# Designing a minibinder against a flavin reductase like domain-containing protein

The target, a flavin reductase like domain-containing protein: MIDPVLKRSLGQMIKGVEVVGAHHEGVSRAFCSHWVTQVSFEEPIVMSSVSPKHDTYPLMVASGQFSVSILAGDQVDVGQYFSYPGRKFRYIADEYLDELPGSRLPVVRNCIAWLRCEIFQQMTMVDHELLFARVVEVGPGRLKEPPLLYSSRLGWRITGDKAREPGTSVRDALLERLAAAGFDAGPDDDGDDA

The starting design, an 86-residue minibinder: SNMTQPEQLAAQRRNAAEILRVAKAQGVADDPHFVRDYLLLLIIIYLVAKALAAGDDGAFKRFAAKARQLIGELKEDLGMPPSDDQ

A model of the two together, with the target as the first chain:
Amino acid sequence: MIDPVLKRSLGQMIKGVEVVGAHHEGVSRAFCSHWVTQVSFEEPIVMSSVSPKHDTYPLMVASGQFSVSILAGDQVDVGQYFSYPGRKFRYIADEYLDELPGSRLPVVRNCIAWLRCEIFQQMTMVDHELLFARVVEVGPGRLKEPPLLYSSRLGWRITGDKAREPGTSVRDALLERLAAAGFDAGPDDDGDDA
Amino acid sequence: SNMTQPEQLAAQRRNAAEILRVAKAQGVADDPHFVRDYLLLLIIIYLVAKALAAGDDGAFKRFAAKARQLIGELKEDLGMPPSDDQ
């Protein structure tokens, strides 16, 4: 049983909203995930943390691949529809999905972008399976739309206002502070590439 | 229960056969929703069999649990009694 303060604290972690889909031998399933992330820079590698209770999981394993559809802020209904692992939400999924040629992976119609991902490693993490995959194909969509965000504390969210004033550089201000303190900051290290 | 892994797989196959037989008797075996669920069950049972053959105990447990879940759901849809041999 998780401490309530810990649960509330974890609930503040903001997450993306992606629909993870899979196809194998004529069967497609998809689910809404908040636990997909990029985990490498030199290669475009993503990780999907997935419960084996989802219908999609056996299809991901059987096919060795999955799709990731990045939802836009106006797609809360899509995110909500795919958030339930129960079978009652399998029967109208075709209203939200397109099928990729070749792989037949389901992707969300009118998403920001979809990724086709090929699995190369799996790790068991208690009640979830961590599937590591290379992004091998991308389909751009509404790339300029704000993405849909989620946390269990705040619910569905959309990015809006910038956190800093326009025309300012936090990086330049920090470099000035380092110089004033007598430190040479050196050449740029662009560690914020996620 | 005390079923071995091969006995669990055999039970899954028997339950899948019974589900199809009942679906045919009820005239729903060609219904697209039944077909989609039933094909998923067959894929999962294949993965159970593959895990058994590979000696992959973790994969066997994960897919066998999923097979039990889907068998239960399909039986409920068809009005069948719950399985007691999984």

The target's site combines a nonpolar patch (V27, Y57, P58, L59, V61, A62) with a basic cluster (R29, R87, K88, R90) near Y91, and also includes acidic D55 and E129. The binder meets it with helices 2 and 3.

Every structure and outcome here reflects a computer model's picture of the interface, not an experiment. Each trial applies its swaps to the incumbent, the best design so far.

## Trial 1

Problem: On binder helix 2, R36 only grazes target V27, R29 and D94, while D37 salt-bridges target R29 and R90 and hydrogen-bonds to Y91. What do R36D and D37K do?

Solution: They are predicted to strengthen binding, and both carry forward. D36 now bridges target R29 and R90, although K37 sits near like-charged target R87 and binder E73 loses its bridge to R90. Replacing a positive charge with an acid at 36 probably outweighs those costs, but neither swap is tested alone.

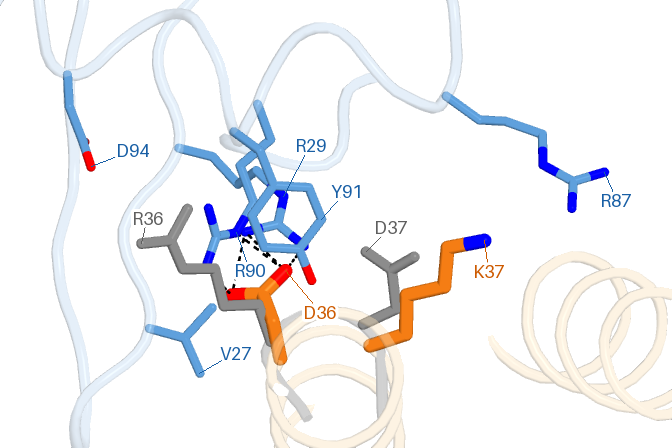
R36D and D37K near target R29, R87 and R90, with old side chains gray, new ones orange and target residues blue. Throughout, dashed lines are the polar contacts of just the one model drawn; the text follows the consensus of the predictions, so the two can differ.

## Trial 2

Problem: On helix 2, H33 rests against target Y91 and makes a backbone hydrogen bond to it, while L40 nestles among target V27, D55 and L59. How do H33I and L40I fare?

Solution: Predicted affinity falls. I33 still touches Y91 but lacks the hydrogen bond, and I40 keeps leucine's partners and adds target R29. So little contact is lost that the cause is unclear, though beta-branched isoleucine may suit the helix less well.

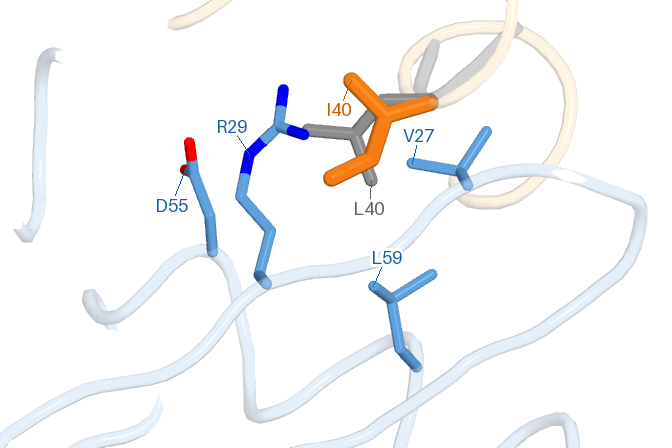
L40I among target V27, R29, D55 and L59.

## Trial 3

Problem: Binder D36 bridges target R29 and R90. On helix 3, K66 bridges target D55 and hydrogen-bonds to the backbone of target K53. What follows from D36F and K66N?

Solution: The variant is predicted to bind far more weakly, and the model cannot place it reliably. Removing charged partners from both helices is the likely cause.

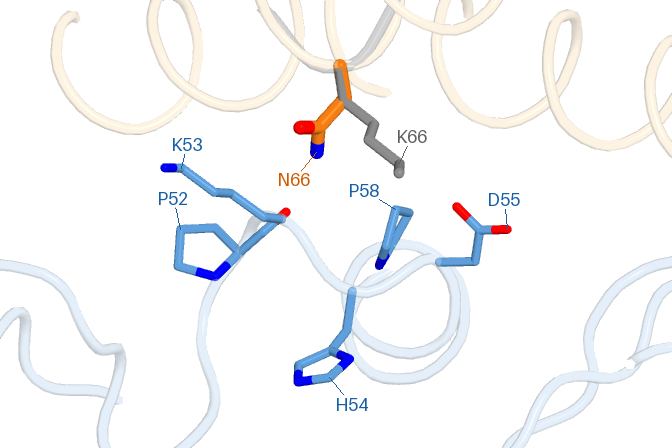
K66N, overlaid on the incumbent's pose, near target K53 and D55.

## Trial 4

Problem: On helix 2, I43 lies against target H24, V27 and L59, and I44 against target P58. What happens with I43H and I44R?

Solution: These swaps are predicted to impair binding severely, leaving no trustworthy pose. Polar and charged groups probably pay heavily for shedding water against this largely nonpolar surface.

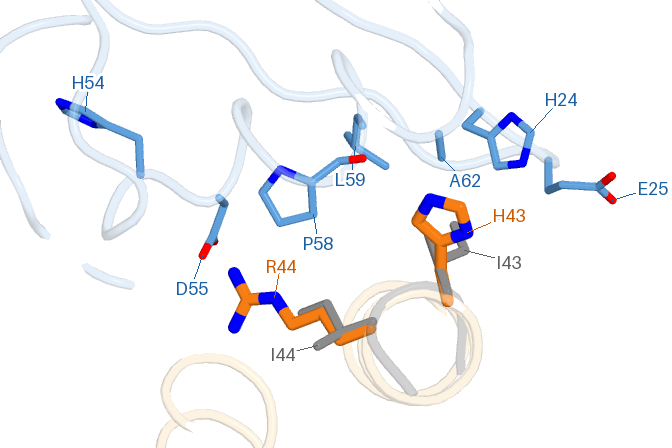
I43H and I44R, overlaid on the incumbent's pose, near target H24, P58 and L59.

## Trial 5

Problem: Binder H33 meets target Y91, and L40 meets target V27, D55 and L59. What is the effect of H33L and L40V?

Solution: Predicted affinity falls steeply. L33 touches Y91 without the backbone hydrogen bond, and V40 reaches only V27. Target R90 also loses its bridge to binder D36 and now lies near like-charged binder K37. Looser packing may be unsettling the neighboring charge pairs.

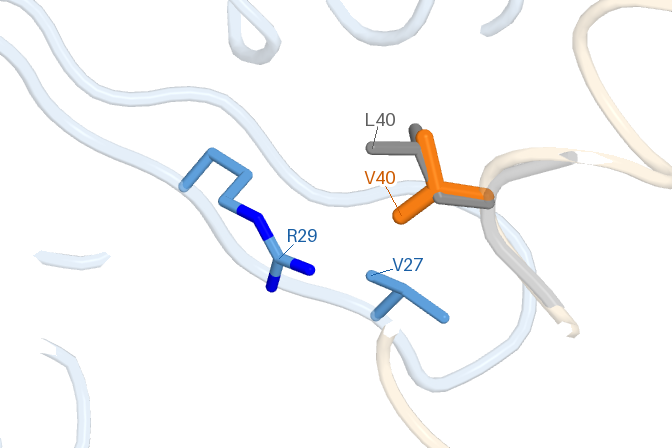
L40V near target V27 and R29, with the old binder overlaid on the new pose.

## Trial 6

Problem: On helix 2, L39 leans on target V27 and I44 on target P58. How do L39I and I44R compare with the incumbent?

Solution: The variant is far inferior by the score, with no dependable pose. I44R is the likelier culprit, since it also appears in trial 4 and puts a charge against proline, but it is not isolated.

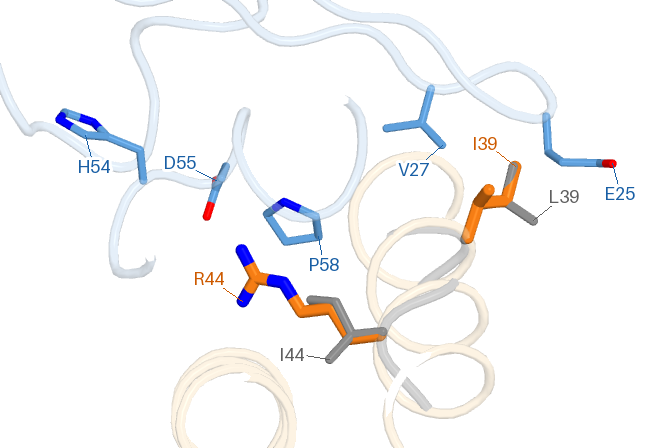
L39I and I44R, overlaid on the incumbent's pose, near target V27 and P58.

## Trial 7

Problem: Binder L40 contacts target V27, D55 and L59. On helix 3, R62 touches target P52, hydrogen-bonds to T124 and bridges E129. What do L40I and R62L do?

Solution: They are predicted to weaken binding greatly. L62 rests on target P52 and Y57, I40 trades target L59 for R29, and binder K66 stops packing against target D55. Leucine cannot reproduce arginine's polar bonds, which plausibly explains part of the loss.

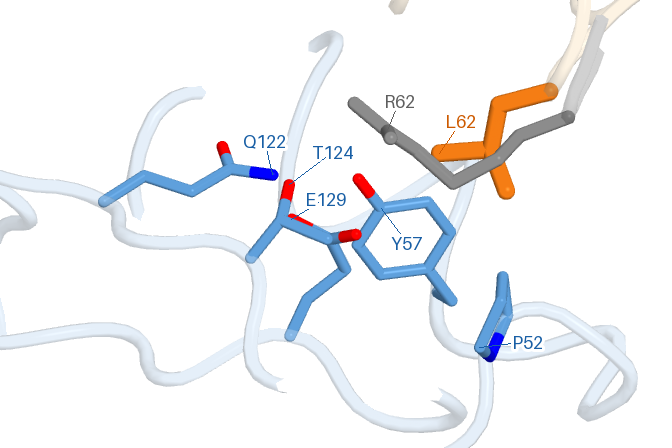
R62L near target P52, Y57, T124 and E129.

## Trial 8

Problem: Binder D36 pairs with target R29 and R90, while E73 on helix 3 just brushes target R87. What comes of D36G and E73K?

Solution: Predicted affinity falls sharply, and the binder's placement becomes uncertain. Glycine removes an acid and may loosen the helix, while lysine probably repels the basic cluster.

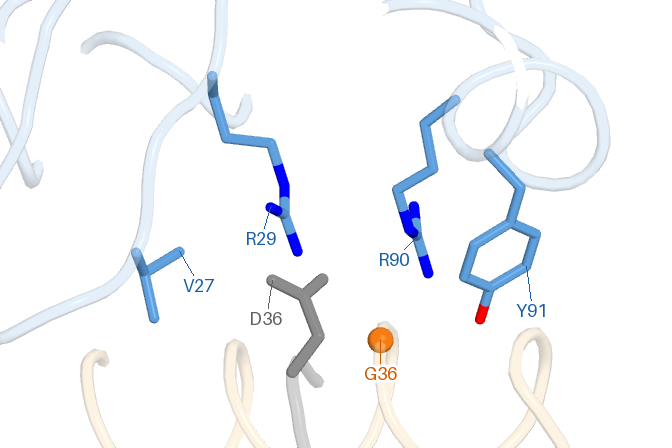
D36G near target R29 and R90.

## Trial 9

Problem: Binder L39 sits against target V27. What does L39R do alone?

Solution: This swap is predicted to improve binding and joins the incumbent. R39 still sits against V27, so the contacts do not explain the gain. Longer-range attraction to nearby target E25 is one possibility.

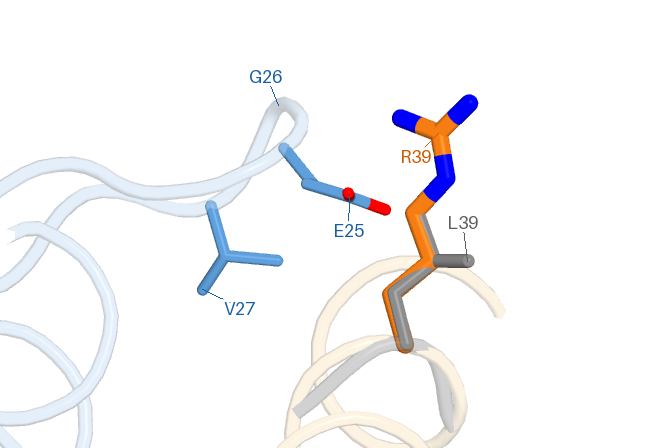
L39R beside target E25, G26 and V27.

## Trial 10

Problem: Binder H33 touches target Y91, and K37 now lies near like-charged target R90. How do H33E and K37D fare?

Solution: Predicted affinity is essentially unchanged, so the incumbent stays. Yet D37 bridges target R29, R87 and R90, and E33 keeps the Y91 contact while adding backbone hydrogen bonds to R90 and Y91. The cost of crowding acids together or losing histidine may offset these gains.

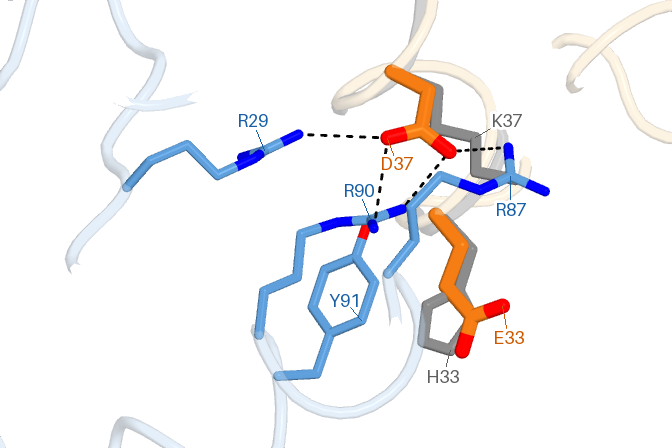
H33E and K37D near target R29, R87, R90 and Y91.

## Trial 11

Problem: Binder K37 remains near target R90, and Y46 on helix 2 has no consistent target contact. What happens with K37D and Y46A?

Solution: The variant is predicted to bind more tightly and becomes the incumbent. D37 bridges target R29, R87 and R90, packs against R87 and hydrogen-bonds to Y91, while binder D77 gains a bridge to target K88. Turning repulsion into attraction probably helps. However, K37D brings no net gain alongside H33E, so A46 may contribute despite having no steady contact.

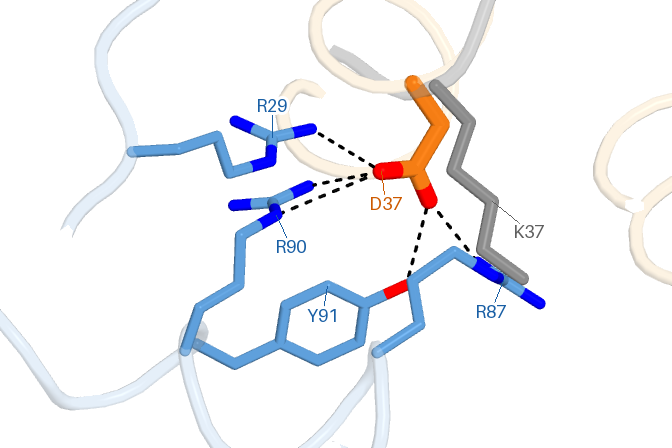
K37D near target R29, R87, R90 and Y91.

## Trial 12

Problem: On helix 3, F63 covers target Y57, P58 and V61, while L74 skims target R87. What follows from F63I and L74D?

Solution: The pair is predicted to impair binding greatly, and no reliable pose emerges. Isoleucine probably covers the patch less well than a ring, and D74 may disturb the binder's own fold.

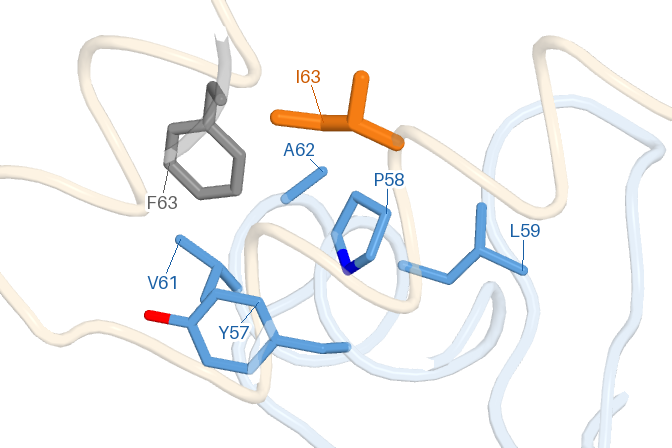
F63I, overlaid on the incumbent's pose, near target Y57, P58 and V61.

## Trial 13

Problem: Binder H33 contacts target Y91, and R62 engages target P52, T124 and E129. What do H33W and R62H do?

Solution: The variant is inferior by the score. W33 shifts onto target R90, and H62 touches P52 and E129 without the salt bridge or the T124 hydrogen bond. Binder D37 loses its R87 packing and Y91 bond, and binder D77 its K88 bridge. Histidine is probably too short and too weakly charged, and tryptophan may crowd its neighbors.

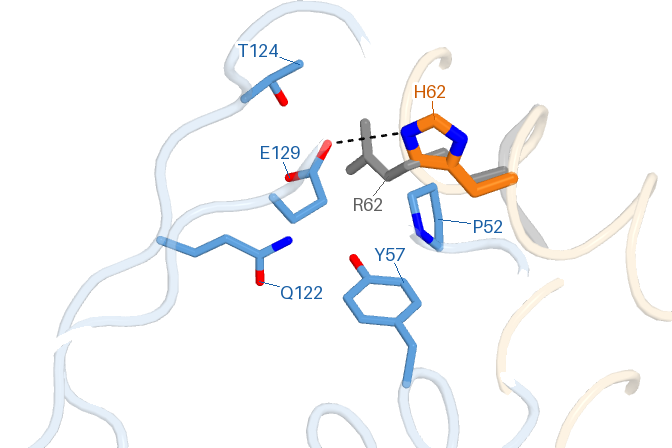
R62H near target P52, T124 and E129.

## Trial 14

Problem: Binder F63 lies across target Y57, P58 and V61. What does F63R do alone?

Solution: It is predicted to weaken binding severely. R63 scarcely reaches Y57 and V61, and binder D37's packing on target R87 and D77's bridge to target K88 disappear. New contacts from binder L47 to target V61 and binder R62 to target T124 do not compensate. The patch appears to need a broad nonpolar side chain.

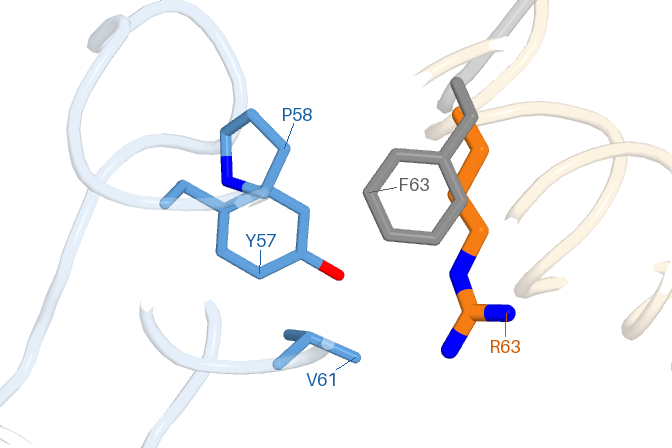
F63R beside target Y57, P58 and V61.

## Trial 15

Problem: Binder D36 bridges target R29 and R90, and L40 touches target V27, D55 and L59. How do D36E and L40V fare?

Solution: Predicted affinity falls. E36 touches V27 and bridges R29 but misses R90, while V40 retains only V27. Binder D37 also loses its R90 bridge, and binder I43 its V27 contact. Both swaps preserve chemical character, suggesting that side-chain length matters.

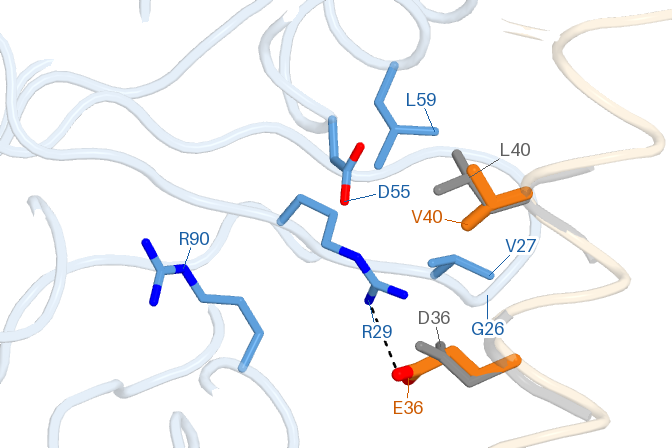
D36E and L40V near target V27, R29, D55, L59 and R90.

## What this target wants

The best design comes from trial 11 and is predicted to bind far more tightly than the start. It carries R36D, L39R and Y46A, with D37 restored.

Its sequence: SNMTQPEQLAAQRRNAAEILRVAKAQGVADDPHFVDDYRLLLIIIALVAKALAAGDDGAFKRFAAKARQLIGELKEDLGMPPSDDQ

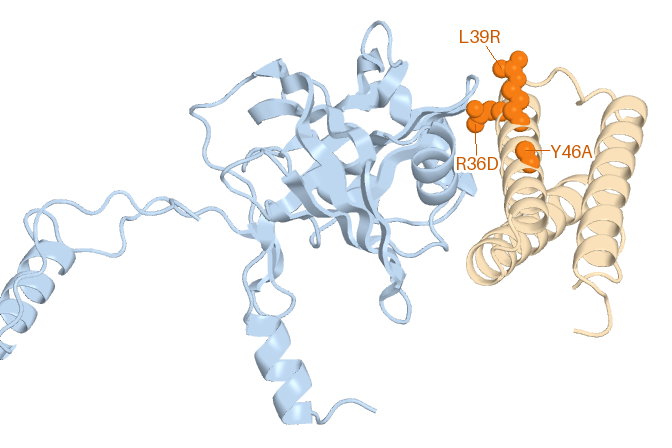
The final complex, with the target pale blue, the binder pale orange and side chains that differ from the start as orange spheres.

The predictions favor acids facing the target's basic cluster: aspartates at binder positions 36 and 37, supported by E73 and D77. They also favor long positive side chains at 62 and 66, opposite target E129 and D55. Over the nonpolar patch, they favor binder L40, I43, I44, L47 and especially F63, with arginine preferred to leucine at 39. Histidine at 33 remains a reasonable partner for target Y91.

The predictions disfavor charge at binder positions 44 and 63, beta-branched residues at 40, and loss of the charges at 36, 62 and 66. Only the preferences at 39 and 63 rest on single swaps, so the others are less certain.